# Fitting a minibinder to a Propionibacteriaceae toxin

A surface that mixes oily and charged side chains poses a double problem: a binder must cover the nonpolar parts without stranding polar groups away from water. Our target, a toxin from Propionibacteriaceae, presents such a surface to a helical minibinder of 64 residues. All structures and binding effects here come from computation, not experiment.

Target sequence: MSVTFTHSAGRHGVSEQDAIWAIEHALLAKPSFQRSRLPDMPDPSLFVGPDTSGRIIEVMAVRTDDDLIIFHAMRARPQFVDQIRTPRKGAHR

Starting binder: DFAELFLKLGISYKAMQRIELIYYLNLWDEAEGDEKEQERIEKEFEKEAKALKKAAEKKEKAAQ

In the starting model, the binder's second helix lies across target V62, I69 and F71, while its third helix meets target R37, L38 and M41. Every substitution is in the binder, and each trial is compared with the working design, the best so far.

## Trial 1: E46I

E46I sharply reduces predicted binding. Binder E46, in the third helix, rests against target L38. Isoleucine might seem a natural partner for leucine, but the variant has no reliable placement on the target, and the original contact does not explain why.

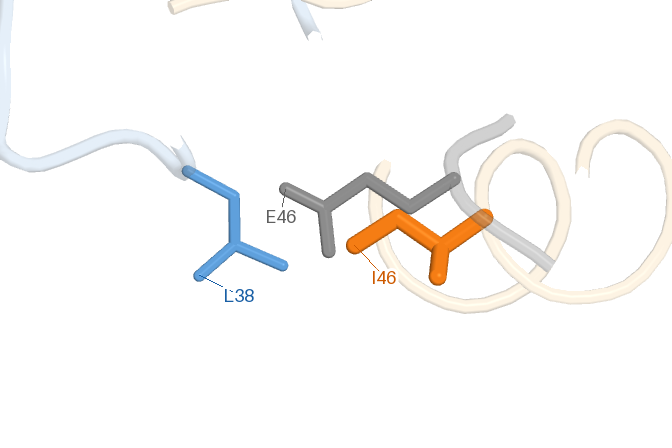
E46I overlaid on the earlier pose beside target L38, with the old side chain gray, the new one orange and target residues blue. In every panel, a dashed line is a polar contact in that particular model; the text follows the consensus of the predictions, so the two can differ.

## Trial 2: L21Y, E32H, E35K, E46I

Computed binding falls steeply with L21Y, E32H, E35K and E46I. Binder L21 had touched target I69, loop residue E32 had paired with target R11 and R77, and E35 had no regular partner. No trustworthy pose emerges. Since E46I is damaging alone, we learn little about the others.

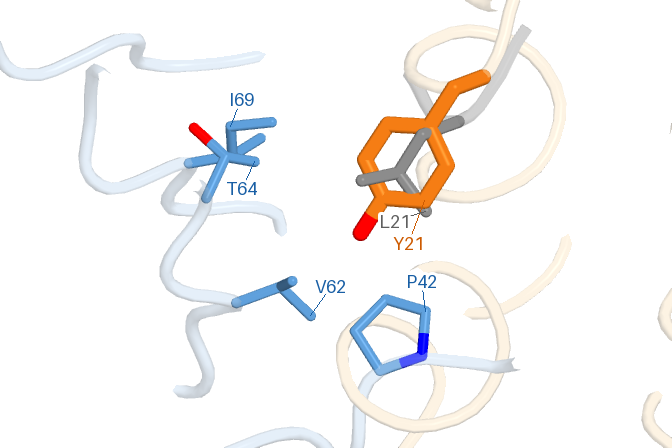
L21Y overlaid on the earlier pose, near target V62, T64 and I69.

## Trial 3: R18L, W28Q, E30D, E32D

Together, R18L, W28Q, E30D and E32D are predicted to weaken binding greatly. Leucine cannot reproduce binder R18's hydrogen bond to target T4 or its salt bridge with D67. Glutamine removes the ring lying on target F71, and both aspartates shorten side chains that reached target R11. Any of these could matter, and the new arrangement is uncertain.

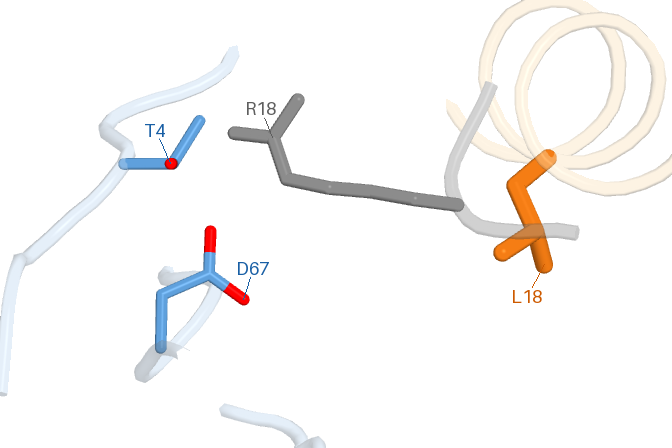
R18L overlaid on the earlier pose, with target T4 and D67.

## Trial 4: D29Q

With D29Q, predicted binding is much reduced. Binder D29, late in the second helix, nestles among target S8, F71 and H72, hydrogen bonding to H72 and forming a salt bridge with R11. The longer, neutral glutamine may not fit this space, though there is no dependable pose to check.

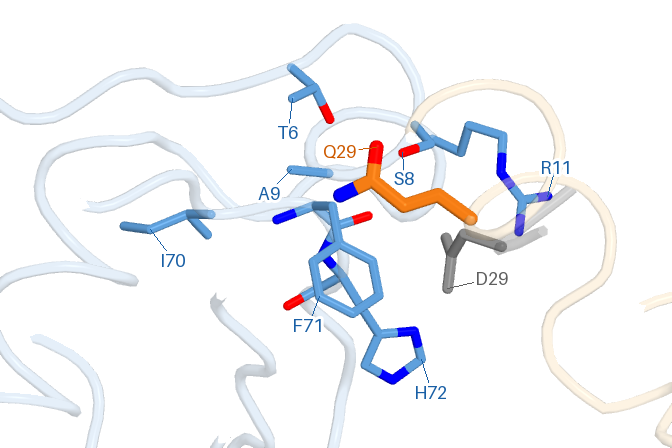
D29Q overlaid on the earlier pose, among target S8, R11, F71 and H72.

## Trial 5: D29S

D29S improves predicted binding. Serine gives up the salt bridge with target R11, keeps a hydrogen bond to H72 and adds one to the backbone of F71. Nearby, binder W28 gains target M60, while binder E32 trades target R77 for H12 and H72. Taken with glutamine, this suggests that small size and hydrogen bonding matter more here than charge. D29S enters the working design.

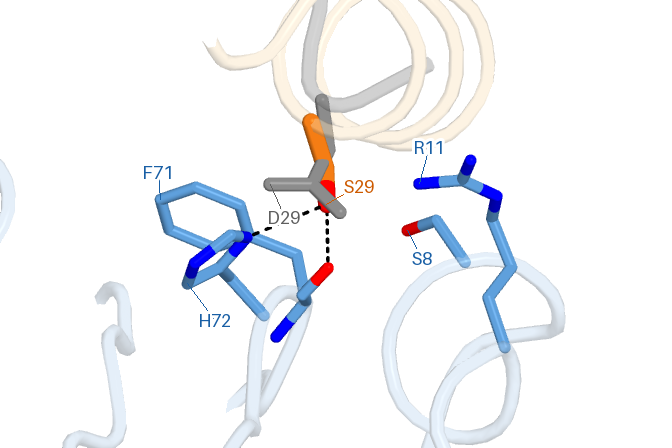
D29S with target S8, R11, F71 and H72.

## Trial 6: I22A, W28F, S29P, E32K

Combining I22A, W28F, S29P and E32K sends computed binding far down. The first two shrink side chains covering target I69, M60 and F71. Proline removes the serine hydroxyl and tends to distort helices, while lysine puts positive charge where glutamate paired with target R11. The pose is unresolved, and the causes cannot be separated.

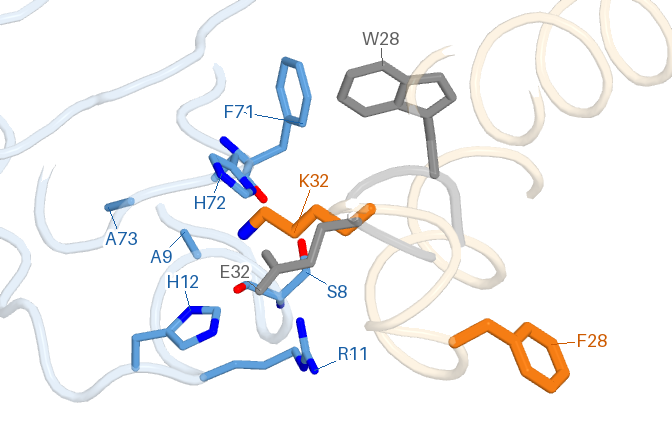
W28F and E32K overlaid on the earlier pose, near target R11, H12, F71 and H72.

## Trial 7: R18T, E32H, E46D, K53N

Predicted binding is heavily reduced by R18T, E32H, E46D and K53N. In the working design, these binder positions form salt bridges with target D67, R11, R37 and D40, respectively. Removing or shortening their charged groups plausibly loosens the interface, but the variant cannot be placed with confidence.

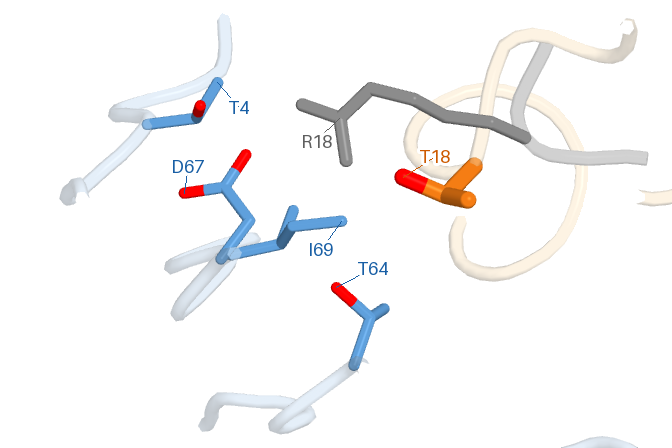
R18T with target T4, T64, D67 and I69.

## Trial 8: E20F

On its own, E20F lowers computed binding. Binder E20, in the second helix, has no lasting target contact, whereas phenylalanine reaches target M41. Binder K14 also gains target D65, and binder K53 gains target P39. These added contacts do not explain the decline, and the working design keeps E20.

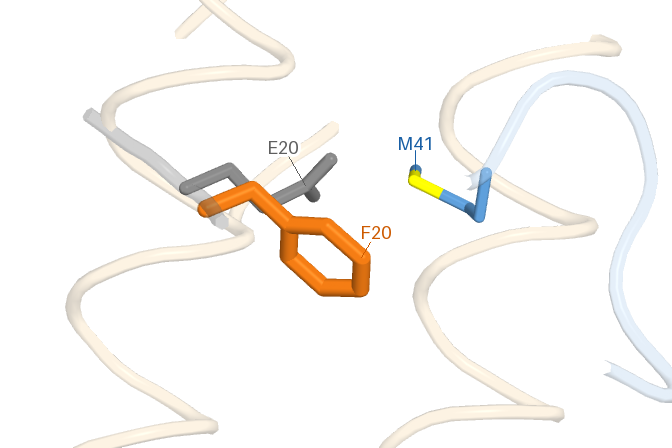
E20F beside target M41.

## Trial 9: E42A

E42A is predicted to weaken binding severely, leaving no convincing pose. Binder E42, in the third helix, only grazes target Q34 in the working design, which hardly accounts for so large a loss. It pairs with target R37 in the starting model, however, so its negative charge may matter.

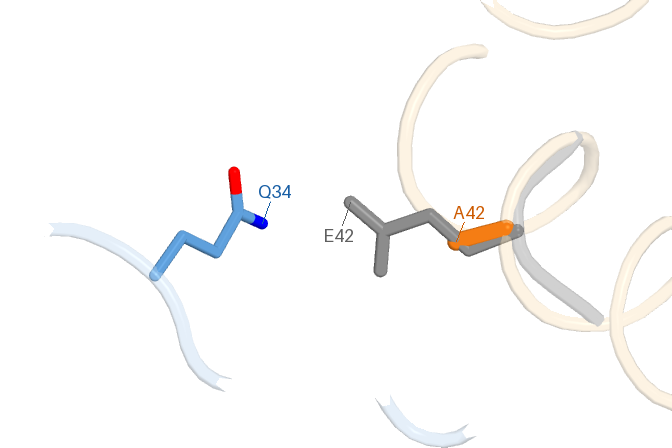
E42A overlaid on the earlier pose, beside target Q34.

## Trial 10: E20F, L21M, E32W, A55I

Computed binding goes up with E20F, L21M, E32W and A55I. Binder W32 exchanges glutamate's polar bonds to target R11 and H12 for packing against M60, H72, M74 and R77. A broad indole ring suits such flexible sulfur-containing side chains and flat polar groups.

Binder F20 now lies on target L38, M21 keeps leucine's contact with target M41, and I55 makes no persistent contact. Binder Y24 also gains target L38 and M41, and Y13 hydrogen bonds to target D40. Tryptophan is an attractive explanation, but it is not tested alone, and E20F's earlier result suggests that context matters. All four substitutions are carried forward.

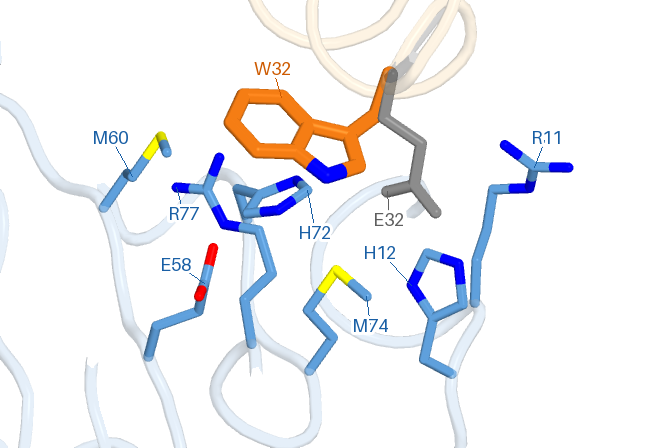
E32W with target R11, M60, H72, M74 and R77.

## Trial 11: F20M, S29D, W32E, K58A

The set F20M, S29D, W32E and K58A reduces predicted binding. Binder D29 and E32 recover salt bridges with target R11, but the tryptophan packing disappears. M20 merely brushes target M41, binder Y24 loses target L38 and M41, and position 58 stays clear of the target. The restored charge pairs apparently do not make up for the lost packing.

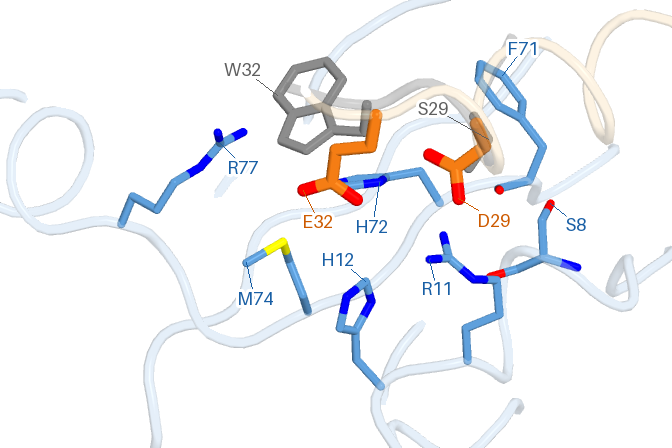
S29D and W32E with target R11, F71, H72, M74 and R77.

## Trial 12: Q17N

Q17N is predicted to strengthen binding. In the second helix, asparagine keeps glutamine's hydrogen bond to the backbone of target D40, though it no longer packs against that residue. A shorter side chain may give up less freedom in making the bond, but the contacts alone do not show the gain. N17 joins the working design.

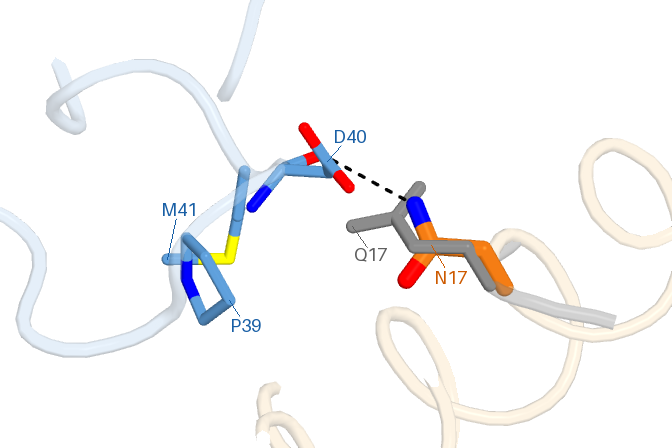
Q17N near target P39, D40 and M41.

## Trial 13: E46K

Computed binding goes down with E46K. Glutamate forms a salt bridge with target R37, whereas lysine makes only glancing contact with R37 and L38. Binder A49 and K53 also lose target L38 and P39, respectively. Since isoleucine also fares poorly here, an acid able to reach the arginine seems preferred.

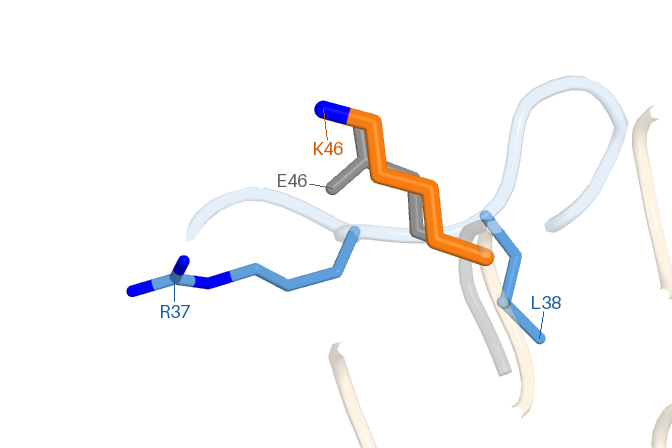
E46K beside target R37 and L38.

## Trial 14: F45I

F45I cuts predicted binding drastically. In the third helix, isoleucine actually engages target L38 more than phenylalanine does. However, binder Y24 loses target L38 and M41, and binder W32 shifts from target M74 toward E58 and F80. The phenyl ring may support the binder's own packing, holding other side chains in position.

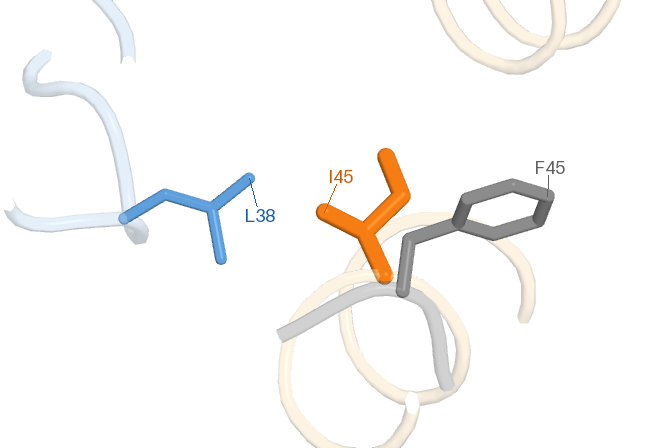
F45I beside target L38.

## Trial 15: E30R

E30R leaves predicted binding essentially unchanged. Both side chains lean on target R11 from the end of the second helix, although arginine brings like charges together. Water may screen that repulsion. The working design keeps E30.

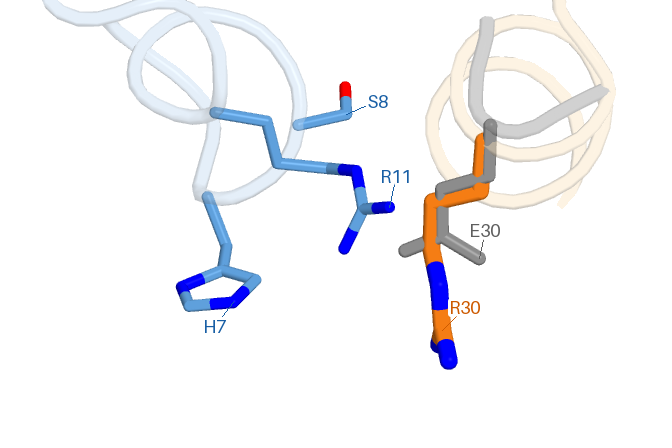
E30R with target H7, S8 and R11.

## Trial 16: L25H

Under L25H, computed binding drops substantially. Histidine, midway along the second helix, touches the same target residues as leucine: M41, V62 and F71. The likely cost is burying polar ring nitrogens among oily side chains, so identical neighbors need not mean an equally good fit.

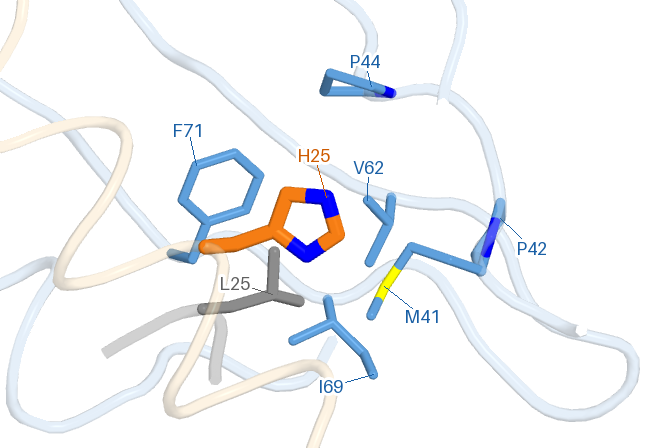
L25H among target M41, V62, I69 and F71.

## What the target wants

The best design overall comes from trial 12 and carries Q17N, E20F, L21M, D29S, E32W and A55I. Its predicted binding is far stronger than the starting binder's, and its interface is modelled with confidence.

Final binder: DFAELFLKLGISYKAMNRIFMIYYLNLWSEAWGDEKEQERIEKEFEKEAKALKKIAEKKEKAAQ

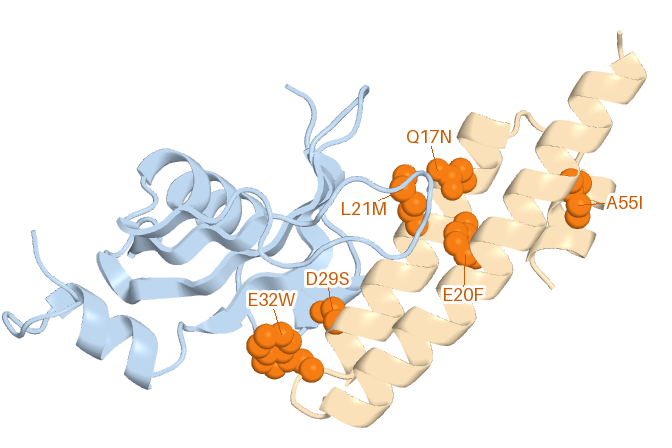
The final complex, with the target pale blue, the binder pale orange and side chains that differ from the start as orange spheres.

The predictions favor a nonpolar center, with binder L25 on target M41, V62 and F71, flanked by I22 on target I69 and W28 on target F33, M60 and F71. Binder F20, M21 and Y24 cover the target's L38 and M41 patch, and W32 covers its M60 and M74 patch, although their individual contributions remain untested.

Short polar side chains are favored for reaching the target backbone: binder S29 at F71 and N17 at D40. Around the edge, the model pairs binder E42 and E46 with target R37, K14 with target D66, R18 with target D67, and K53 with target D40. Position 30 tolerates either charge.

The predictions argue against histidine at binder position 25, glutamine at 29, removing the acid at 42 or 46, and replacing the ring at 45 with isoleucine. They favor side chains whose size and polarity match their surroundings over simply adding contacts.